# Antibody Fv substitutions against a phytocyanin domain-containing protein

The target was a phytocyanin domain-containing protein from the BOP clade.

Target sequence: MWRCLCMSMLFKYSPSAHNVVAVNAAGYKSCSAPRGAKVYKSGSDRVTLARGTNYFICSFPGHCQAGMKIAVTAA

Starting Fv, numbered sequentially along each chain: VH: EVQLVESGPALVKPTQTLTLTCSFSGFSLSTTNGIASWIRQPPGKALEWLALITLSTRPEYITYSSSLKTRLTISKDTSKSQVVLTMTNMDPVDTATYYCARKDDSEDYSFASLDLWGRGTLVTVSS VL: QPVLTQPPSASGTPGQRVTISCSGSSSDVFFFGASWYQQVPGTAPKLLIYGSSKRPSGVPDRFSGSKSATSASLAISGLQSEDEADYYCAAVDLSGDPSAVFGGGTKLTVL

Predicted complex (target, then binder):
């Protein structure tokens, strides 16, 4: 491993039906966002990933519980 | 061994309502997080997703194929370890093998990532 | 017009590498990654790939997946005669209420 590369991820979606909420591992499992969680809702969001596992959920009612969430690992 | 088994009529008449049951064995729906889905496949054709329902005591969530949602109802009976699909107003074009499948919540699967499938049941809608 | 488009067929010879593409009508269909299924005739589909590149336990590492802007790809290295099957991609459609969508399938022939 020569260096930690900062990766970005483009999230494209219909903003009337979805959002993207950055959460920690506990919030990912419980489908809850902590107070002050970063929320993306434009429908086209470029997000810089931190090294390690980055957790995102959709906070629209029922979406995360149905599996609309993703964990992305950046080296 | 965890298994899913579809059951229901092999033959229905046009306009009748189809009721299919997916029976889960080898684990309890009341303690299993995840989702169940129904998928169909007309003979020689592609897979078509129909509906999903969440399995555990989490808030229940249900969604349907947009083109078929007025004809579909999905439900669960956790005491019987069953998920049920009802499809109204059957037509010969609805002839297909109907599968139930589940997504396990212990993996980071989307609800398009169904890790366990039943063997399917062929439903023929008479002309 | 289909949300996911696959070539109707693909072929290869034993030992070679074959790729199968899945093109999305928009980039939002791969937000939660692509899934890939193998269906041997007469059997239920089997999940091969989730999250565009991850394998469930028990799937050989000769099956691999990748994603670019609006497409996903399944690669099969060391092709074997038992790999002859239909292959489907799948994704979550983000254009409205949550729904899953399958591609039209690709029939793989091992020559």
């Amino acid at each position: 491993m020569w260096r930690c590369l900062c990766m970005s991820m483009l999230f494209k979606y219909s903003p009337s039906a979805h959002n993207v909420v950055a959460v920690n591992a506990a919030g990912y499992k419980s489908c809850s966002a902590p107070r002050g969680a970063k929320v993306y809702k434009s429908g086209s969001d470029r997000v810089t990933l931190a090294r390690g596992t980055n957790y995102f959920i959709c906070s629209f009612p029922g979406h995360c519980q149905a599996g609309m969430k993703i964990a992305v690992t950046a080296a | 061994e965890v298994q899913l088994v579809e059951s229901g009529p092999a033959l229905v008449k046009p306009t009748q309502t189809l009721t299919l049951t997916c029976s889960f064995s080898g684990f309890s729906l009341s303690t299993t997080n995840g989702i169940a889905s129904w998928i169909r496949q007309p003979p020689g054709k592609a897979l078509e997703w129909l509906a999903l329902i969440t399995l555990s005591t989490r808030p229940e969530y249900i969604t349907y194929s947009s083109s078929l949602k007025t004809r579909l109802t999905i439900s669960k009976d956790t005491s019987k370890s069953q998920v049920v699909l009802t499809m109204t107003n059957m037509d010969p074009v609805d002839t297909a093998t109907y599968y139930c499948a589940r997504k396990d919540d212990s993996e980071d699967y989307s609800f398009a990532s169904l890790d366990l499938w039943g063997r399917g049941t062929l439903v023929t809608v008479s002309s | 017009q289909p949300v996911l488009t696959q070539p109707p067929s693909a072929s290869g010879t034993p030992g070679q590498r074959v790729t199968i593409s899945c093109s999305g009508s928009s980039s939002d269909v791969f937000f939660f990654g692509a899934s890939w299924y193998q269906q041997v005739p007469g059997t239920a589909p089997k999940l091969l790939i989730y999250g565009s590149s991850k394998r469930p336990s028990g799937v050989p590492d000769r099956f691999s997946g990748s994603k670019s802007a609006t497409s996903a790809s399944l690669a099969i290295s060391g092709l074997q005669s038992e790999d002859e099957a239909d292959y489907y991609c799948a994704a979550v459609d983000l254009s409205g209420d949550p729904s899953a969508v399958f591609g039209g399938g690709t029939k793989l022939t091992v020559l």

All structures were modelled rather than measured, so every effect on binding is a prediction.

## CDR-H2 and CDR-L3

Trial 1 made heavy-chain p.Thr54Gly in CDR-H2, where the threonine rested against Ala66 in a target helix. The variant ranked lower than its parent, the starting design. No reliable binding pose emerged, but removing the side chain probably cost packing and loosened the loop.

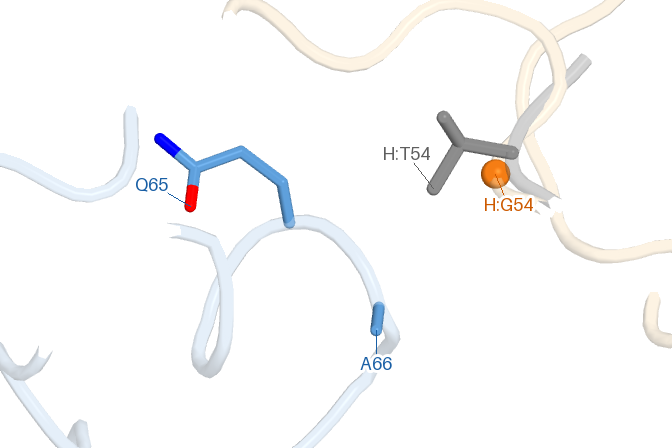
Heavy-chain p.Thr54Gly overlaid on the parent's pose near target Gln65 and Ala66, with the old side chain gray, the new residue orange and the target blue. Dashes in these pictures mark polar contacts in a single prediction; some don't hold up in repeat predictions, and the text doesn't count them.

Trial 2 combined heavy-chain p.Tyr61Ser with light-chain p.Ser95Ile. The tyrosine lay across target Gly62, His63 and Ala66, while the CDR-L3 serine grazed target Ser14. The modelled interface deteriorated sharply, and the Fv could not be placed with confidence. Loss of the broad aromatic ring was a plausible cause, although the two substitutions were not separated.

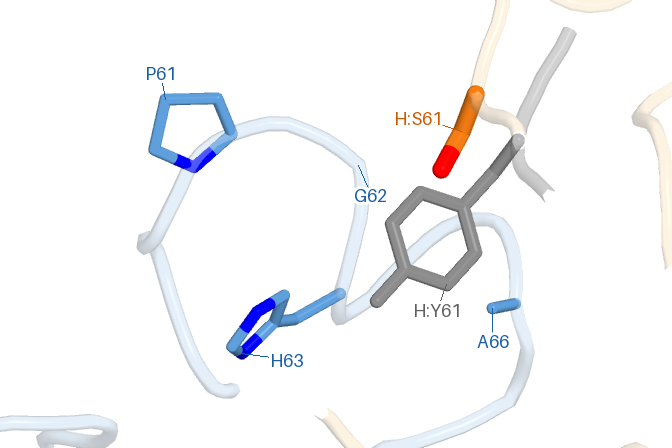
Heavy-chain p.Tyr61Ser with target Pro61, Gly62, His63 and Ala66.

Trial 3 introduced light-chain p.Leu94Met in CDR-L3. The leucine packed against target Tyr13 and His18, and its backbone hydrogen-bonded to His18 and to the Ser14 backbone. Predicted affinity was essentially unchanged, and the parent was kept. Methionine preserved the packing and the Ser14 bond and reached target Met68, but lost the His18 bond, apparently an even exchange.

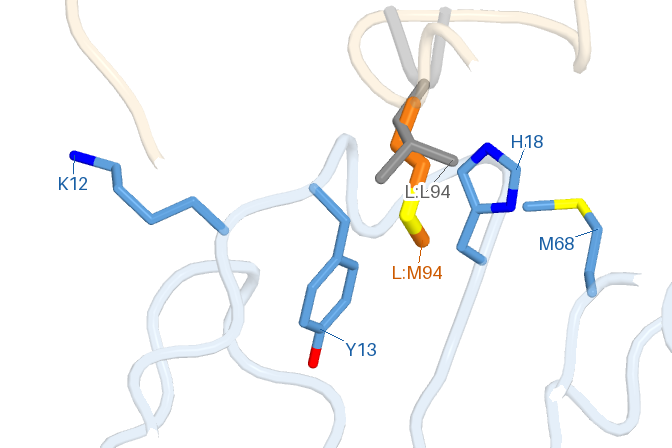
Light-chain p.Leu94Met with target Lys12, Tyr13, His18 and Met68.

In trial 4, heavy-chain p.Tyr61Glu replaced the ring covering target Gly62, His63 and Ala66. This change was computed to be strongly unfavorable and left no dependable pose. As a single substitution, it showed that position 61 mattered in itself. A flexible, charged side chain probably could not replace the flat surface that tyrosine offered.

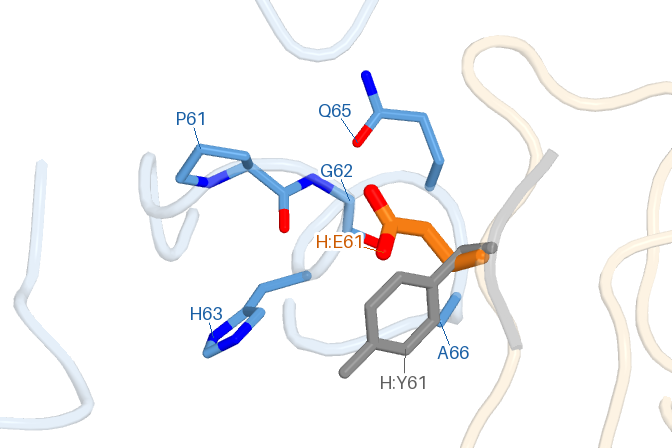
Heavy-chain p.Tyr61Glu overlaid on the parent's pose near target Pro61, Gly62, His63, Gln65 and Ala66.

## CDR-H3 and the light-chain loops

Trial 5 tested heavy-chain p.Ser110Thr at a CDR-H3 position that only brushed target Gly67. The variant ranked about level with the parent and was not adopted. Threonine made the same marginal contact, while light-chain Leu94 stopped packing against target His18. The extra methyl group seemed to find little to engage.

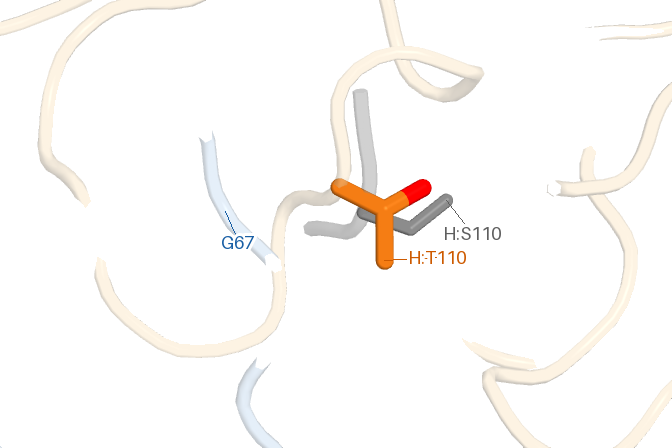
Heavy-chain p.Ser110Thr with target Gly67.

Trial 6 made light-chain p.Asp28Asn/p.Leu94Ile. Asp28, in CDR-L1, leaned on target Lys12, and Leu94 met target Tyr13, Ser14 and His18. The modelled interface neither improved nor deteriorated appreciably, so the parent stood. Asparagine only skimmed target Leu10, Phe11 and Lys12, while isoleucine kept the Tyr13 and His18 packing without the backbone hydrogen bonds. Neither the acidic charge nor those bonds appeared essential.

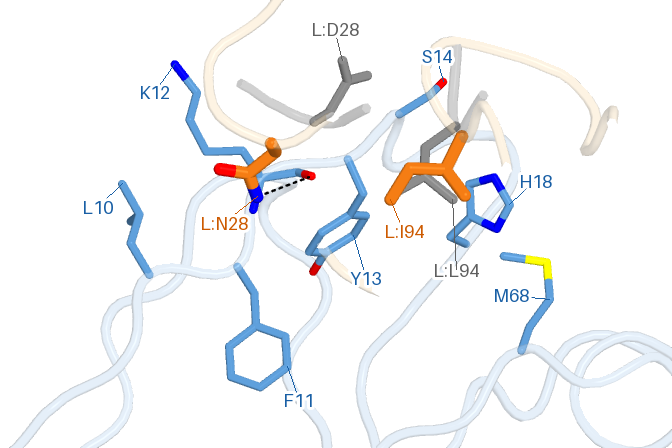
Light-chain p.Asp28Asn/p.Leu94Ile with target residues including Phe11, Lys12, Tyr13 and His18.

In trial 7, light-chain p.Phe31Ile replaced a CDR-L1 ring that sat against Phe11 on a target strand. Predicted affinity was higher, and the variant became the parent. Isoleucine packed against the same residue, so the contacts did not explain the gain. A compact, branched hydrophobic group may have fitted beside the strand more easily than another ring.

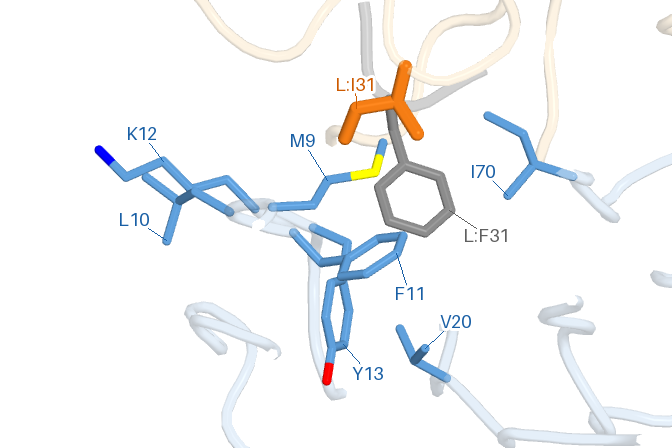
Light-chain p.Phe31Ile with target Phe11 and neighbors including Lys12, Tyr13 and Ile70.

Trial 8 placed heavy-chain p.Ser110Arg at the serine that lightly touched target Gly67. The variant ranked lower. Arginine made only glancing contacts with target Gly67, Lys69, Ile70 and Ala71, although heavy-chain Tyr109 now packed against target Gln65, Gly67 and Lys69. A long cation near Lys69, with no bonding partner of its own, may have cost more than this packing returned.

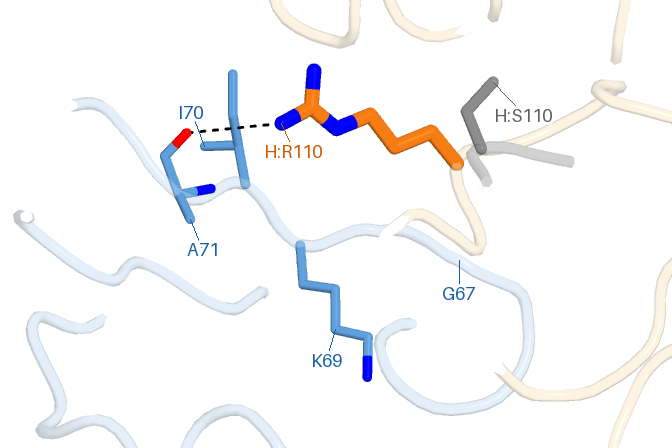
Heavy-chain p.Ser110Arg with target Gly67, Lys69, Ile70 and Ala71.

## The heavy-chain face and adjoining CDR-L3

Trial 9 made heavy-chain p.Ile35Trp/p.Tyr61Ser. Ile35, in CDR-H1, contacted target Ala66, while Tyr61 in this parent packed against target Gly62 and His63 and hydrogen-bonded to the histidine. Predicted affinity was much lower, and no trustworthy pose was obtained. Losing the tyrosine could have accounted for this, though tryptophan may also have crowded the helix.

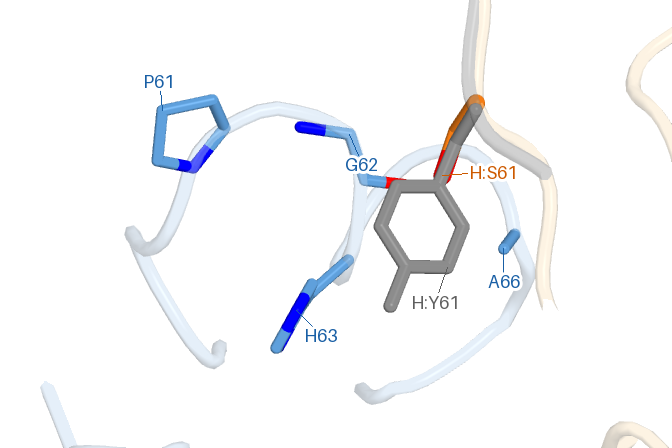
Heavy-chain p.Tyr61Ser overlaid on the parent's pose near target Pro61, Gly62, His63 and Ala66.

Trial 10 paired heavy-chain p.Phe111Ser with light-chain p.Ser95Glu. The CDR-H3 phenylalanine lay against target Met68, and Ser95 grazed target Ser14. The modelled interface deteriorated. Ser111 scarcely reached target Ala66 and Gly67, and Glu95 found no stable partner. Contacts shifted elsewhere too: light-chain Val92 gained Met68, while heavy-chain Tyr61 lost its hydrogen bond to target His63. Taking the ring off the hydrophobic methionine was a likely cause, but was not isolated.

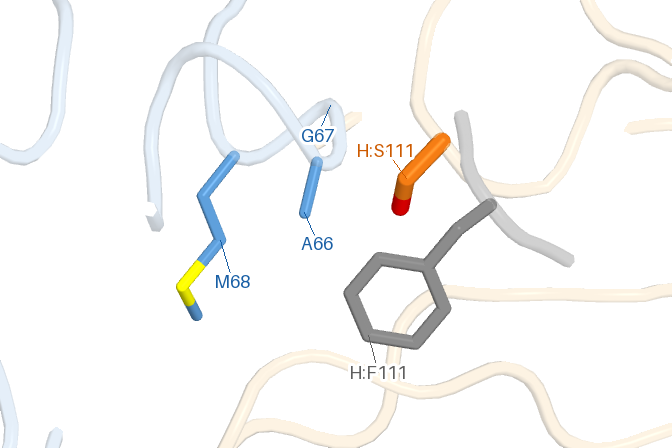
Heavy-chain p.Phe111Ser with target Ala66, Gly67 and Met68.

In trial 11, heavy-chain p.Asp108Gly removed a CDR-H3 side chain at a position that hydrogen-bonded to target Tyr28. The ranking hardly moved, and the parent was retained. Glycine kept only a faint contact with Tyr28. The bond evidently added little, perhaps because water could satisfy the same polar groups.

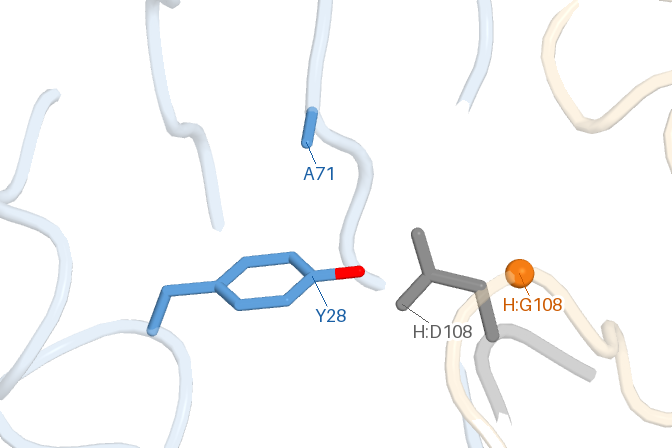
Heavy-chain p.Asp108Gly with target Tyr28 and Ala71.

Trial 12 made heavy-chain p.Pro59Arg/p.Tyr61Asn in CDR-H2. The proline rested on target Pro61, and the tyrosine engaged target Gly62 and His63. The pair was computed to be highly unfavorable, and the binding pose was uncertain. As with serine and glutamate, a non-aromatic residue at position 61 accompanied a large loss, although removing the rigid proline may have contributed.

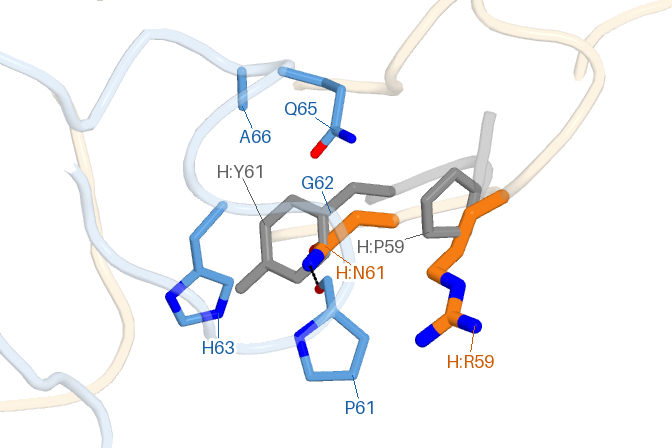
Heavy-chain p.Pro59Arg/p.Tyr61Asn with target Pro61, Gly62, His63, Gln65 and Ala66.

## CDR-L1 and CDR-L3 near target Met68

Trial 13 introduced light-chain p.Phe32Leu/p.Leu94Thr. Phe32 spanned target Met68, Lys69 and Ile70, while Leu94 packed against target Tyr13 and His18 and bonded to the Ser14 backbone. Predicted affinity stayed about the same, leaving the parent in place. Leu32 kept Met68 and Ile70. Thr94 retained the Ser14 bond but traded its packing for a hydrogen bond to the target Lys12 backbone. The bond to target Tyr28 also passed from heavy-chain Asp108 to the Glu107 backbone. Either both substitutions were neutral or their effects cancelled.

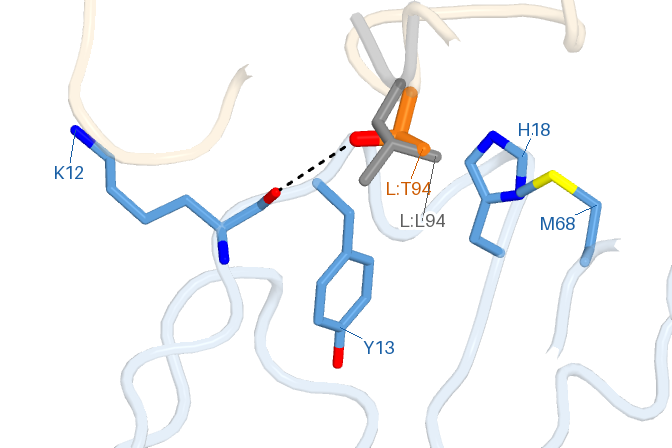
Light-chain p.Leu94Thr with target Lys12, Tyr13, His18 and Met68.

Trial 14 made light-chain p.Phe32Leu alone, again replacing the ring against target Met68, Lys69 and Ile70. The modelled interface improved, and this variant became the parent. Leucine packed only against Met68 in this model, so a better fit seemed more likely than a wider contact. The comparison also suggested that threonine at light-chain position 94 had offset the benefit in trial 13.

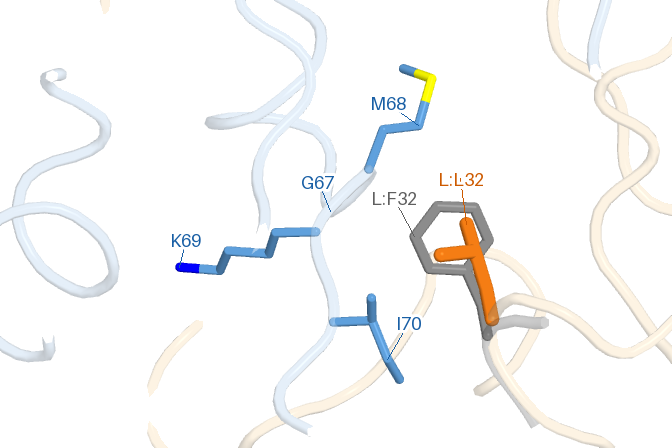
Light-chain p.Phe32Leu with target Gly67, Met68, Lys69 and Ile70.

## Around target His63 to Lys69

Trial 15 made heavy-chain p.Ile35Ser/p.Lys103Arg. Ile35 packed against target Ala66, and Lys103, in CDR-H3, only just reached target Ala66 and Gly67. The variant ranked higher, and both substitutions were carried forward.

Ser35 largely withdrew from Ala66. Arg103 packed against Ala66 and Gly67 and hydrogen-bonded to the backbone of target Gln65 and Ala66, despite lying near the positive charge of target Lys69. Heavy-chain Asp105 formed a salt bridge with that lysine, while heavy-chain Thr54 and Tyr61 gained packing on the helix. Arginine suits the free carbonyl groups at the end of a helix, and serine may have made room for it, but neither substitution was tested alone.

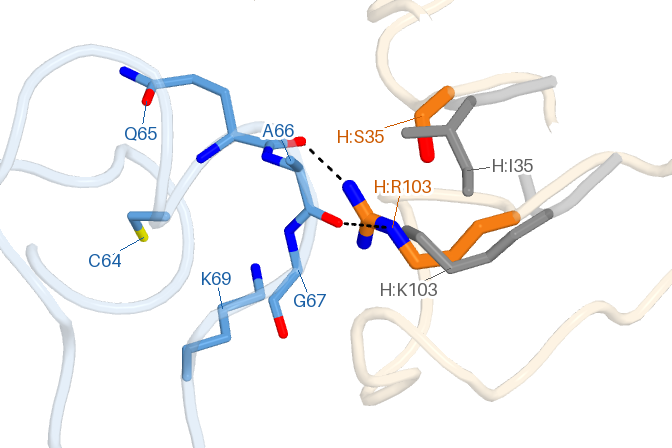
Heavy-chain p.Ile35Ser/p.Lys103Arg with target Cys64, Gln65, Ala66, Gly67 and Lys69.

Trial 16 made light-chain p.Asp28Asn/p.Pro98Arg. Asp28 touched target Lys12, and the CDR-L3 proline nestled among target His18, His63 and Met68. Predicted affinity was far lower. Asn28 kept its contact, and Arg98 retained the proline's partners, added target Ala17 and hydrogen-bonded to His63, while heavy-chain Tyr61 lost its own bond to that histidine. Because asparagine had been tolerated in trial 6, the arginine was the likelier cause, perhaps through burying a charge or relaxing the loop.

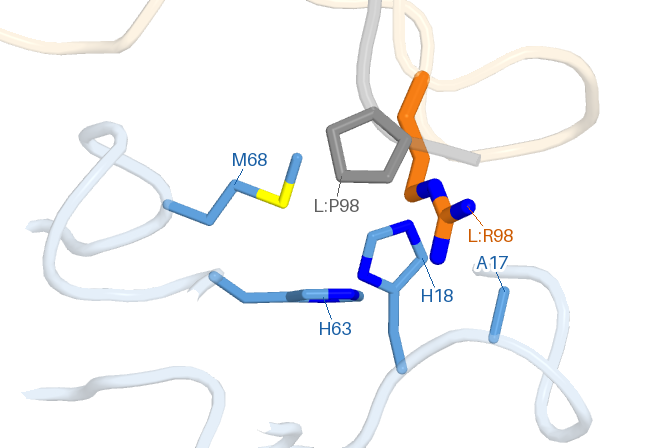
Light-chain p.Pro98Arg with target Ala17, His18, His63 and Met68.

In trial 17, heavy-chain p.Phe111Tyr added a hydroxyl to a residue that packed against target Ala66, Gly67 and Met68 and shared a backbone hydrogen bond with Gly67. The modelled interface deteriorated markedly. The Fv adopted a different pose, in which tyrosine left Met68, packed against target Gln65 and Ala66, and bonded backbone to backbone with Ala66. The original site probably had no room or polar partner for the hydroxyl.

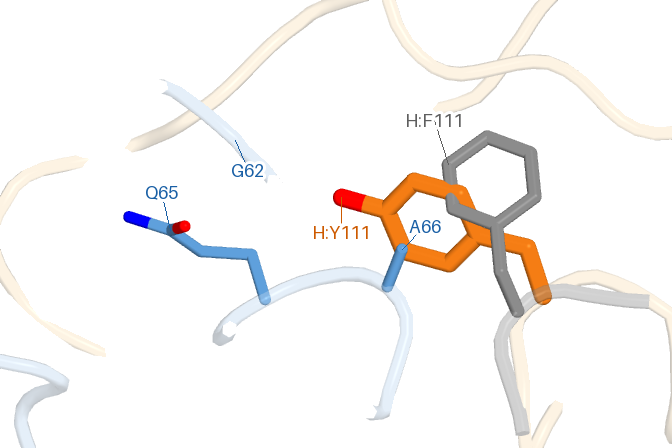
Heavy-chain p.Phe111Tyr with target Gly62, Gln65 and Ala66, the parent overlaid on the variant's pose.

Trial 18 combined heavy-chain p.Ser110Thr with light-chain p.Leu32Phe. The serine skimmed target Gly67 and Lys69, and the leucine in this parent packed against target Met68 and Ile70. The variant ranked much lower. Threonine touched the same residues as serine, and phenylalanine added Lys69, so lost contacts did not explain the drop. Trials 5 and 14 pointed to the restored ring as the probable cause, although they had used earlier parents.

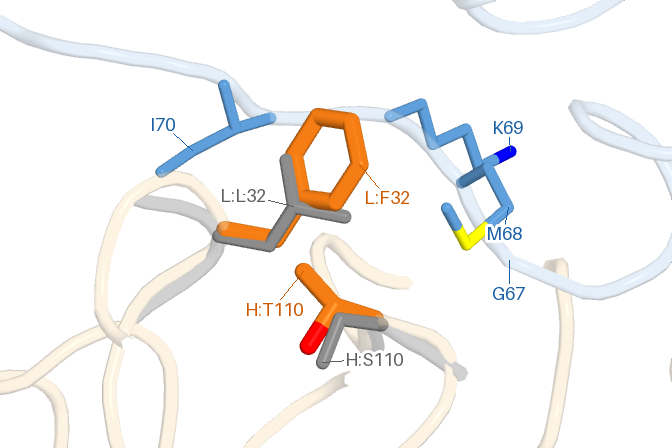
Heavy-chain p.Ser110Thr and light-chain p.Leu32Phe with target Gly67, Met68, Lys69 and Ile70.

## The interface as a whole

The best design was the trial 15 variant, carrying heavy-chain p.Ile35Ser/p.Lys103Arg and light-chain p.Phe31Ile/p.Phe32Leu. It ranked far higher than the starting design, and its interface was modelled with confidence.

Final Fv: VH: EVQLVESGPALVKPTQTLTLTCSFSGFSLSTTNGSASWIRQPPGKALEWLALITLSTRPEYITYSSSLKTRLTISKDTSKSQVVLTMTNMDPVDTATYYCARRDDSEDYSFASLDLWGRGTLVTVSS VL: QPVLTQPPSASGTPGQRVTISCSGSSSDVFILGASWYQQVPGTAPKLLIYGSSKRPSGVPDRFSGSKSATSASLAISGLQSEDEADYYCAAVDLSGDPSAVFGGGTKLTVL

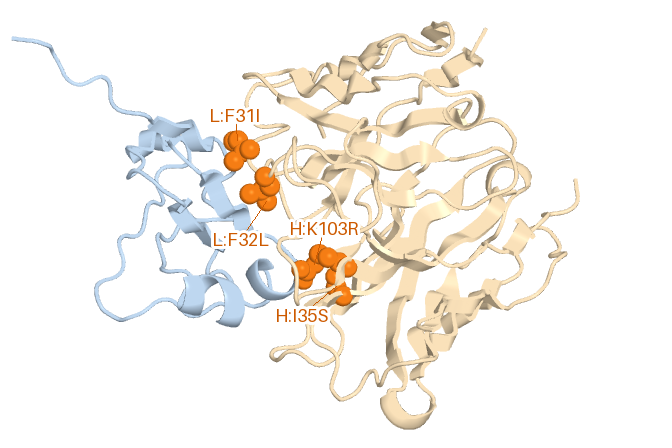
The final complex, with the target pale blue, the Fv pale orange and side chains that differ from the start as orange spheres.

The predictions favored an interface centered on target Gly62 to Ile70. On the heavy chain, they favored tyrosine at 61 over Gly62 and His63, threonine rather than glycine at 54, and phenylalanine at 111 against Met68. Arginine at 103, bonded to the helix backbone, was favored together with serine at 35, an arrangement in which Asp105 paired with target Lys69.

On the light chain, the predictions preferred aliphatic side chains to phenylalanine in CDR-L1: isoleucine at 31 against target Phe11, and leucine at 32 against Met68 and Ile70. They also supported proline at 98 and a hydrophobic residue at 94 beside target Tyr13 and His18, where leucine, methionine and isoleucine performed similarly. Light-chain Asp28 and heavy-chain Asp108 appeared tolerant of change.

The models argued against small or acidic replacements at heavy-chain 61, hydroxyl-bearing residues at heavy-chain 111, and arginine at heavy-chain 110 or, less certainly, light-chain 98. Overall, they favored side chains that fitted closely over those that merely reached more of the target.